Designing a minibinder against a Spongiibacter globin

A tryptophan on one helix is the landmark of this site on a Spongiibacter globin. Nearby lie a hydrophobic helical surface, a loop with accessible backbone, and basic side chains.

Target sequence: MQSPYEMLGEAGIRHLVDRFYQYMDSEARYAEIRAMHAQDLGPVREYFSQYLISWMGGPPVYMESRGSMCITAAHKPLGIQPRHSQQWLDCFADALSDRDDAEQLKQMLMPPLAAITRMLEAKTAKA

Starting 74-residue minibinder: KALAERMLEVVREAVKDLPLEERLRALEKTVEAAEILLEKIKGGDPNLQLAVRLVAYFVEDDIEDVKEEIARRQ

This is the structural model for those sequences.
């Protein structure tokens, strides 16, 4: 059974991240979460690509780059609410939708991505 | 509730009553165990692999929280 990394490859994951931020930048329904990001999306595009590559079963490029898999510190000031999480998940689903294997990838990825958003909501609520 | 969330709850419950230094050591051992498990399940069920990686990542977040608390109390 193929891992998501085997299905997408590094190039596929980087393209997926590019599509994700293209939607976030251009769609009014994502304006609230876009405003939670720095004006220059370059750094976050790279960090998110590395996170997904590592998480989906590729080489451990995020740890090598950041020295830690911890993402809570970057999110603590944001006060992430369920509406932000839903916008984020919808945006990720949009990014997947043009692929022939979109349904399979959504079934594999959307539940654990939702878990990530819930864990960040819990971690950032303390602020 | 996703598999990673259920697994993380088990880890957090197991360590919640330990003193901070013991909790830190137990969490660090949990990351080590997850790395070993990932090698053993390599090539198997990708849903399990995705879940185990998430647990390890969020245990690393918990480790950072515990380290910060230890530093604050000194």
């Amino acid at each position: 059974m193929q891992s998501p990394y085997e299905m997408l490859g590094e190039a596929g994951i980087r393209h997926l991240v590019d599509r994700f931020y293209q939607y976030m930048d251009s769609e009014a329904r994502y304006a609230e979460i876009r405003a939670m990001h720095a004006q220059d999306l370059g750094p976050v595009r790279e960090y998110f690509s590395q996170y997904l590559i590592s998480w989906m079963g590729g080489p451990p490029v995020y740890m090598e780059s950041r020295g830690s898999m911890c993402i809570t510190a970057a999110h603590k000031p944001l006060g992430i609410q369920p509406r932000h999480s839903q916008q984020w998940l919808d945006c990720f689903a949009d990014a997947l939708s043009d692929r022939d294997d979109a349904e399979q990838l959504k079934q594999m990825l959307m539940p654990p991505l939702a878990a990530i958003t819930r864990m960040l909501e819990a971690k950032t609520a303390k602020a | 509730k996703a598999l990673a969330e259920r697994m993380l709850e088990v880890v957090r419950e197991a360590v919640k009553d330990l003193p901070l230094e013991e909790r830190l050591r137990a969490l660090e051992k949990t990351v080590e165990a997850a790395e070993i498990l990932l090698e053993k399940i390599k090539g198997g069920d990708p849903n399990l692999q995705l879940a185990v990686r998430l647990v390890a990542y969020f245990v690393e977040d918990d480790i950072e929280d515990v380290k910060e608390e230890i530093a604050r109390r000194q």

Every structure and binding outcome here comes from computation rather than experiment.

The binder lays helix 3 across target Trp55 and the Met69 to Ile71 loop, while helix 1 reaches target Arg118. Mutations always refer to the binder and are made in the parent sequence, the best design so far.

The first mutant combines p.Glu60Met and p.Asp61Glu in helix 3. Glu60 packs against target Met69 and hydrogen-bonds to its backbone; Asp61 touches target Cys70 and bonds to Thr72 and the Ile71 backbone. Predicted binding moves upward, and both mutations are kept. Met60 still touches Met69, while Glu61 retains the aspartate's contacts and adds a salt bridge to target Lys123. Longer reach may help, though neither mutation is tested alone.

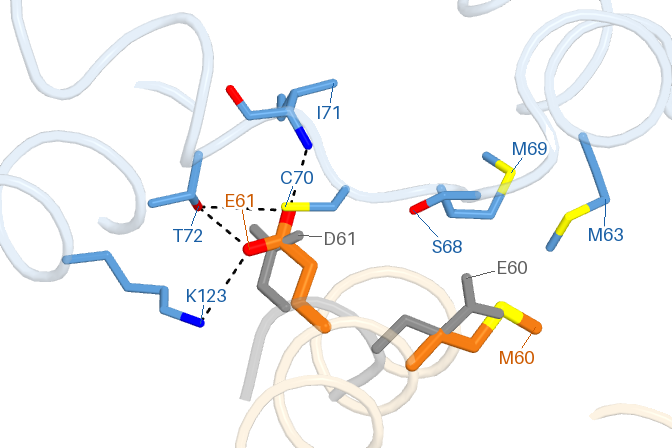
Binder p.Glu60Met and p.Asp61Glu near target Met69, Thr72 and Lys123, with old side chains gray, new ones orange and target residues blue. Only one of the repeated predictions is pictured each time, with dashes for its possible hydrogen bonds; the discussion ignores those that don't recur across predictions.

Next come p.Arg53Pro and p.Phe58Leu in helix 3. Arg53 rests on target Trp55 and bonds to its backbone; Phe58 meets target Met119 and Lys123. Against the target, this mutant is predicted to perform far worse than the parent sequence. Pro53 only grazes Trp55, and Leu58 keeps just Met119. Proline probably also strains the helix.

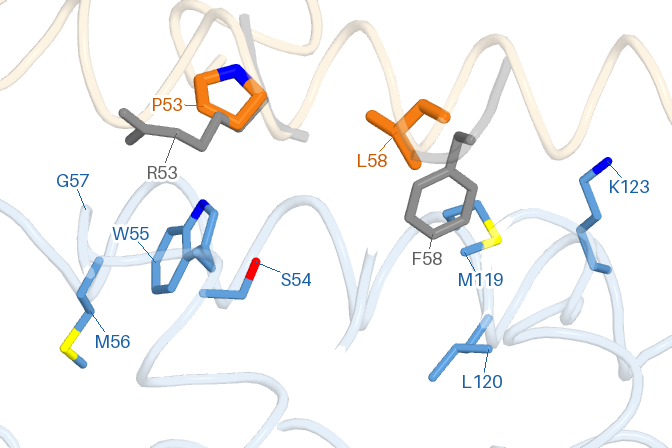
Binder p.Arg53Pro and p.Phe58Leu near target Trp55 and Met119.

With p.Gly44Glu and p.Leu54Pro, we change a loop glycine that brushes target Met1 and a helix 3 leucine against target Ile116 and Met119. The prediction is sharply reduced binding. Glu44 finds no lasting partner, Pro54 touches target Trp55 and Ile116, and binder Arg53 loses its hydrogen bond. Helix distortion is a plausible cause.

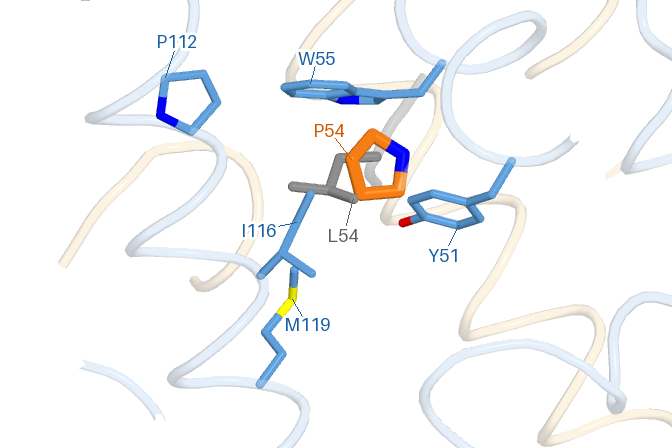
Binder p.Leu54Pro near target Trp55, Ile116 and Met119.

The pair p.Arg53Asn and p.Asp62Gln alters the arginine on target Trp55 and a helix 3 salt bridge to target Lys123. This mutant is expected to be a much weaker binder. Asn53 stays on Trp55 but bonds to the target's Ser54 backbone, Gln62 disengages, and binder Tyr57 loses its hydrogen bonds. Either site could account for the drop.

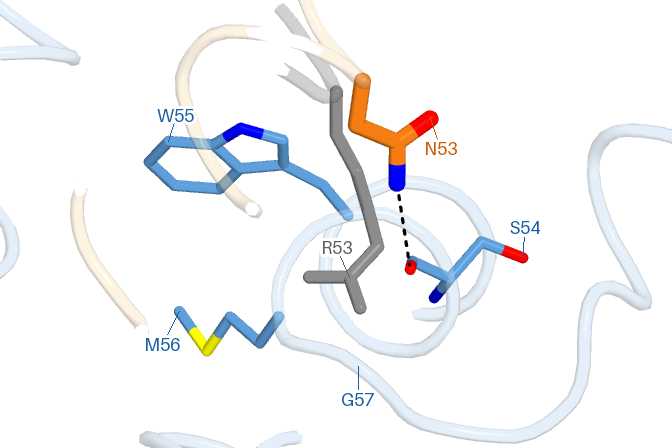
Binder p.Arg53Asn near target Ser54 and Trp55.

Now take p.Glu5Arg and p.Glu64Val. Glu5, in helix 1, touches target Ala115 and Met119 and pairs with Arg118; Glu64, in helix 3, bonds to target Ser68. Computed binding moves steeply downward. Val64 meets target Cys70, but Arg5 holds no contact, probably because Arg118 repels it.

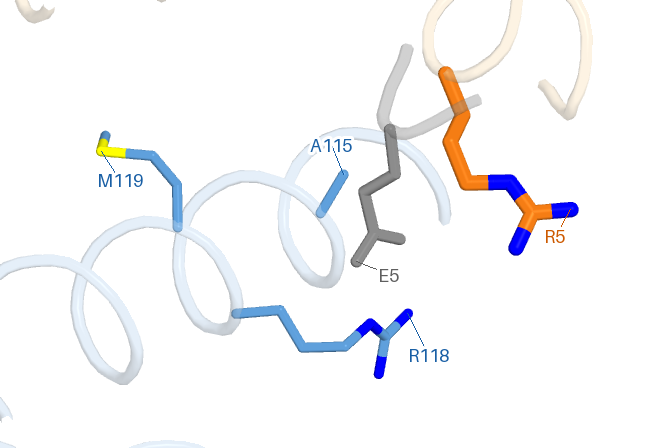
Binder p.Glu5Arg near target Ala115, Arg118 and Met119.

In p.Ala2Thr with p.Leu27Met, the alanine near the N-terminus skims target Pro111, Ala115 and Arg118, while the helix 2 leucine has no regular target partner. The mutant is predicted to outperform the parent sequence, and replaces it. Thr2 settles against Pro111, Met27 stays unengaged, and binder Phe58 gains target Ala115 and Ile116 as helix 1 leaves Met119. The interface may be seating differently.

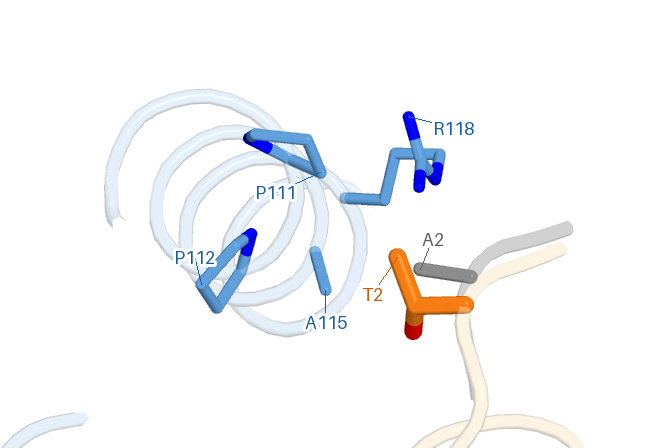
Binder p.Ala2Thr near target Pro111, Ala115 and Arg118.

The mutations p.Arg12Asn and p.Glu61Arg replace a helix 1 charge near the similarly positive target Lys123 and the glutamate bonded to target Ile71 and Thr72. The predicted call is greatly reduced binding. Asn12 is unengaged, Arg61 bonds instead to the target's Met69 backbone, and binder Met60 and Glu64 lose their loop contacts. Arginine likely cannot replace glutamate as a hydrogen-bond acceptor.

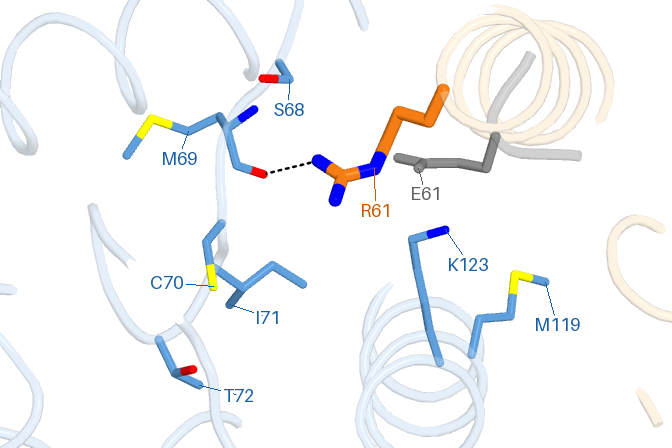
Binder p.Glu61Arg near target Met69, Ile71 and Thr72.

Consider p.Lys29Arg in helix 2 and p.Val55Ala in helix 3, where neither original residue consistently touches the target. This mutant is modelled as a stronger binder and becomes the parent sequence. Neither new residue engages the target, so the contacts do not explain the gain.

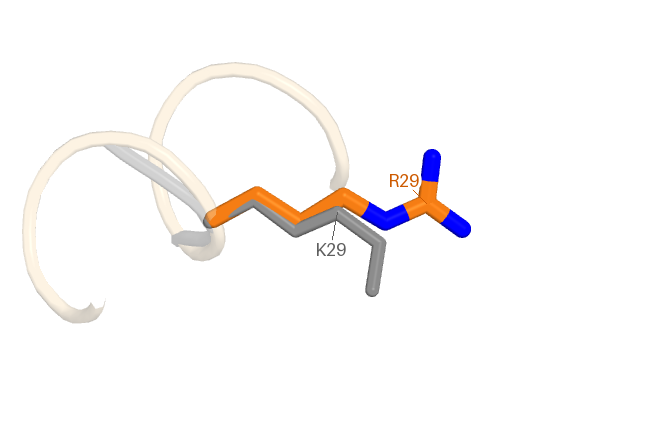
Binder p.Lys29Arg, with no target residue close enough to draw.

Both p.Arg53Lys and p.Tyr57Ser alter helix 3 residues that press on target Trp55 and bond to its backbone; Tyr57 also meets target Tyr51 and Met69. Predicted binding falls steeply. Lys53 stays on Trp55 but bonds to the target's Ser54 backbone, while Ser57 hardly reaches Tyr51 or Met69. Losing the ring probably leaves a gap.

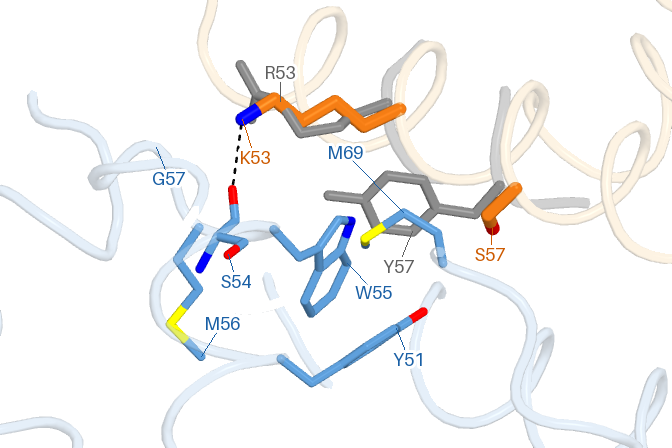
Binder p.Arg53Lys and p.Tyr57Ser near target Tyr51, Trp55 and Met69.

With p.Glu5Lys and p.Asn47Leu, we change the partner of target Arg118 and a helix 3 asparagine grazing target Met1 and Met108. Against the target, the mutant is predicted to perform worse. Leu47 lies against Met108, but Lys5 disengages, suggesting that the lost salt bridge outweighs the added packing.

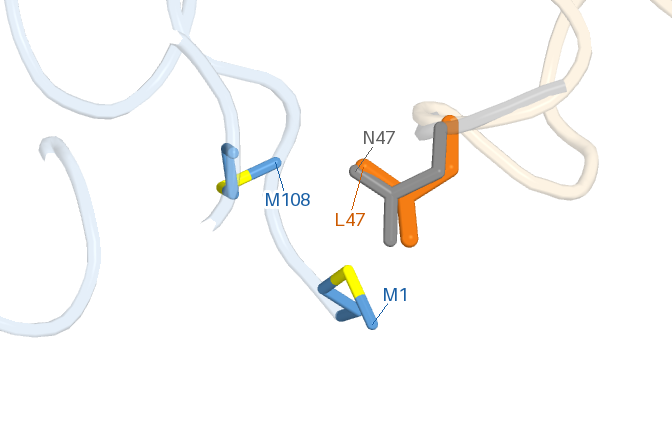
Binder p.Asn47Leu near target Met1 and Met108.

Next, p.Tyr57Lys and p.Met60Phe replace the ring against target Tyr51, Trp55 and Met69 and the methionine that shares Met69. The computed call is reduced binding. Lys57 touches target Ile71 and bonds to the Met69 backbone; Phe60 covers target Met69 and Cys70. These loop contacts apparently cannot make up for leaving Trp55.

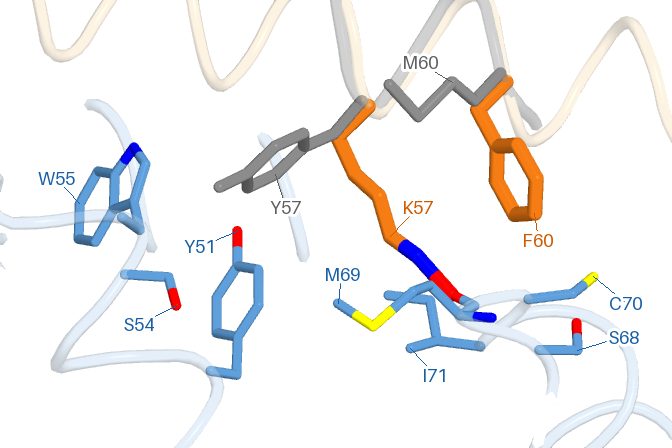
Binder p.Tyr57Lys and p.Met60Phe near target Trp55, Met69 and Cys70.

The pair p.Leu50Val and p.Met60Tyr changes that methionine again, plus a helix 3 leucine that touches target Pro4 and Trp55 and bonds to Trp55 through its own backbone. The mutant is expected to bind far more weakly. Val50 keeps the packing and adds target Pro112 but loses the hydrogen bond; Tyr60 adds target Met63. Branched valine may sit poorly in this helix.

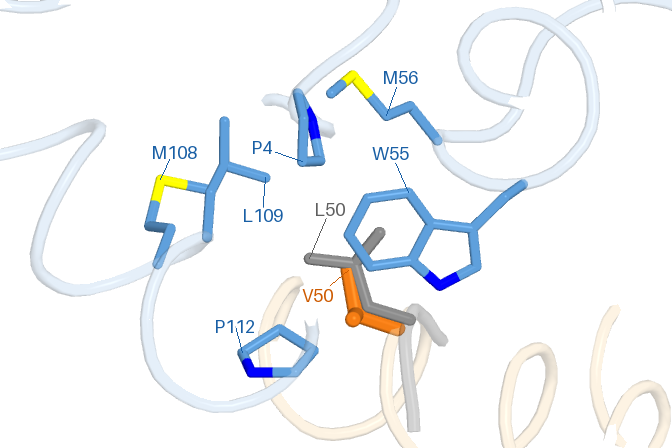
Binder p.Leu50Val near target Pro4, Trp55 and Pro112.

In p.Asn47Asp with p.Leu50Arg, the same leucine on target Pro4 and Trp55 changes alongside the asparagine skimming target Met1 and Met108. Predicted binding moves downward. Asp47 remains peripheral, and Arg50 keeps leucine's contacts and adds target Met56, but binder Pro46 loses target Gln2 and Met108. Charge may be costly in this nonpolar patch.

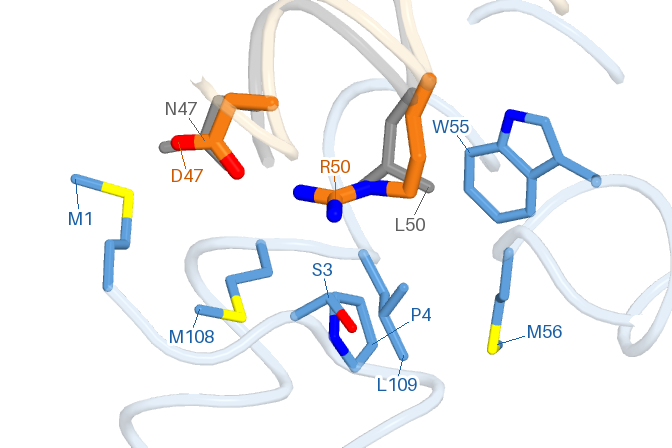
Binder p.Asn47Asp and p.Leu50Arg near target Pro4, Trp55 and Met108.

The mutations p.Phe58Ile and p.Glu61Ile replace the ring on target Ala115, Ile116 and Met119 and the glutamate bonded to target Ile71 and Thr72. This mutant is modelled to perform far worse than the parent sequence. Ile58 keeps only Met119, and Ile61 makes only glancing contact. Lost packing and hydrogen bonds may both contribute.

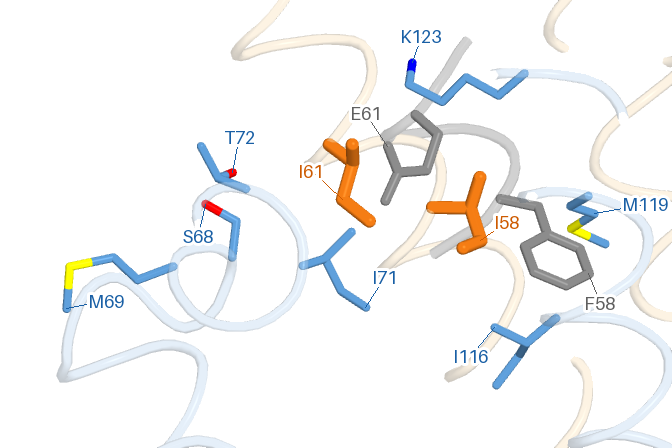
Binder p.Phe58Ile and p.Glu61Ile near target Ile71, Thr72 and Met119.

With p.Leu50Ser and p.Asp62Asn, we change the leucine on target Pro4 and Trp55 and the aspartate paired with target Lys123. The prediction is much reduced binding. Ser50 hydrogen-bonds to Trp55 without packing, and Asn62 scarcely meets Lys123, so both bulk and charge are probably missed.

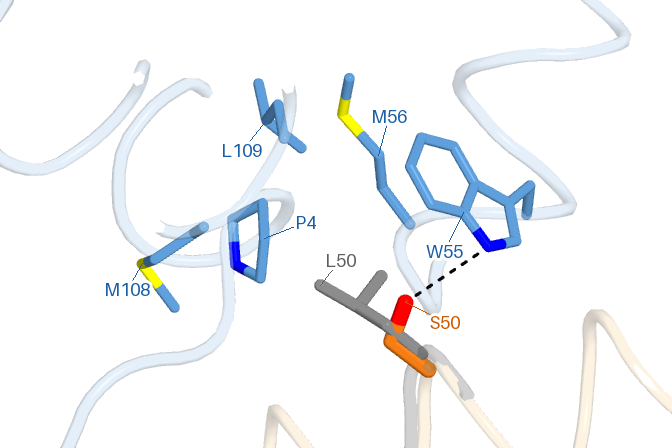
Binder p.Leu50Ser near target Pro4 and Trp55.

The pair p.Glu5Met and p.Asp62Gln replaces the acids paired with target Arg118 and Lys123. The mutant is predicted to be a far weaker binder. Met5 still touches target Ala115 and Gln62 brushes Lys123, but both salt bridges disappear, which likely explains the loss.

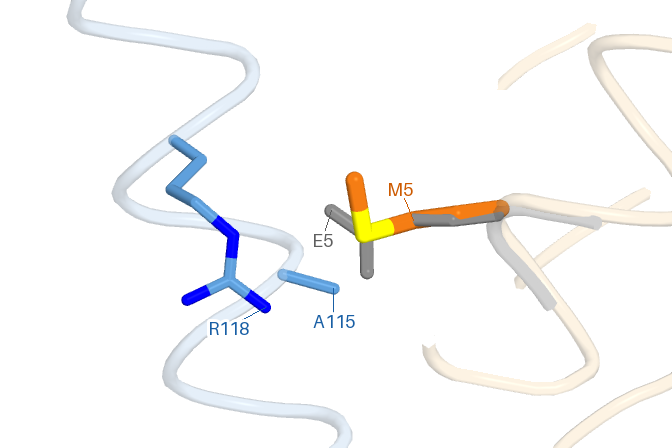
Binder p.Glu5Met near target Ala115 and Arg118.

The best design carries p.Ala2Thr, p.Leu27Met, p.Lys29Arg, p.Val55Ala, p.Glu60Met and p.Asp61Glu. It is predicted to bind far better than the start, with a confidently modelled interface.

Final sequence: KTLAERMLEVVREAVKDLPLEERLRAMERTVEAAEILLEKIKGGDPNLQLAVRLAAYFVMEDIEDVKEEIARRQ

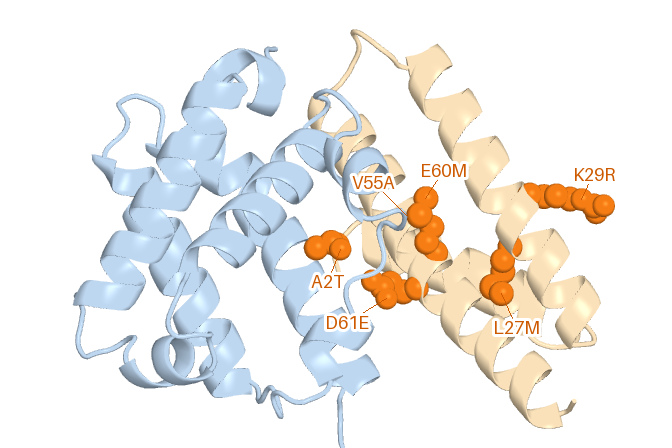
The final complex, with the target pale blue, the binder pale orange and side chains differing from the start as orange spheres.

Because mutations come in pairs, preferences at single positions remain inferences. The predictions favor an intact binder helix 3 that surrounds target Trp55 with Leu50, Arg53 and aromatic Tyr57, and covers the surface around target Ile116 with hydrophobic Leu54 and Phe58. At the target loop, they favor methionine at binder position 60 and a hydrogen-bond-accepting glutamate at 61. They also favor acids at binder positions 5 and 62, facing target Arg118 and Lys123. They disfavor proline in the middle of helix 3, smaller or charged replacements at 50, loss of the rings at 57 and 58, and neutral or positive side chains at 5, 61 and 62.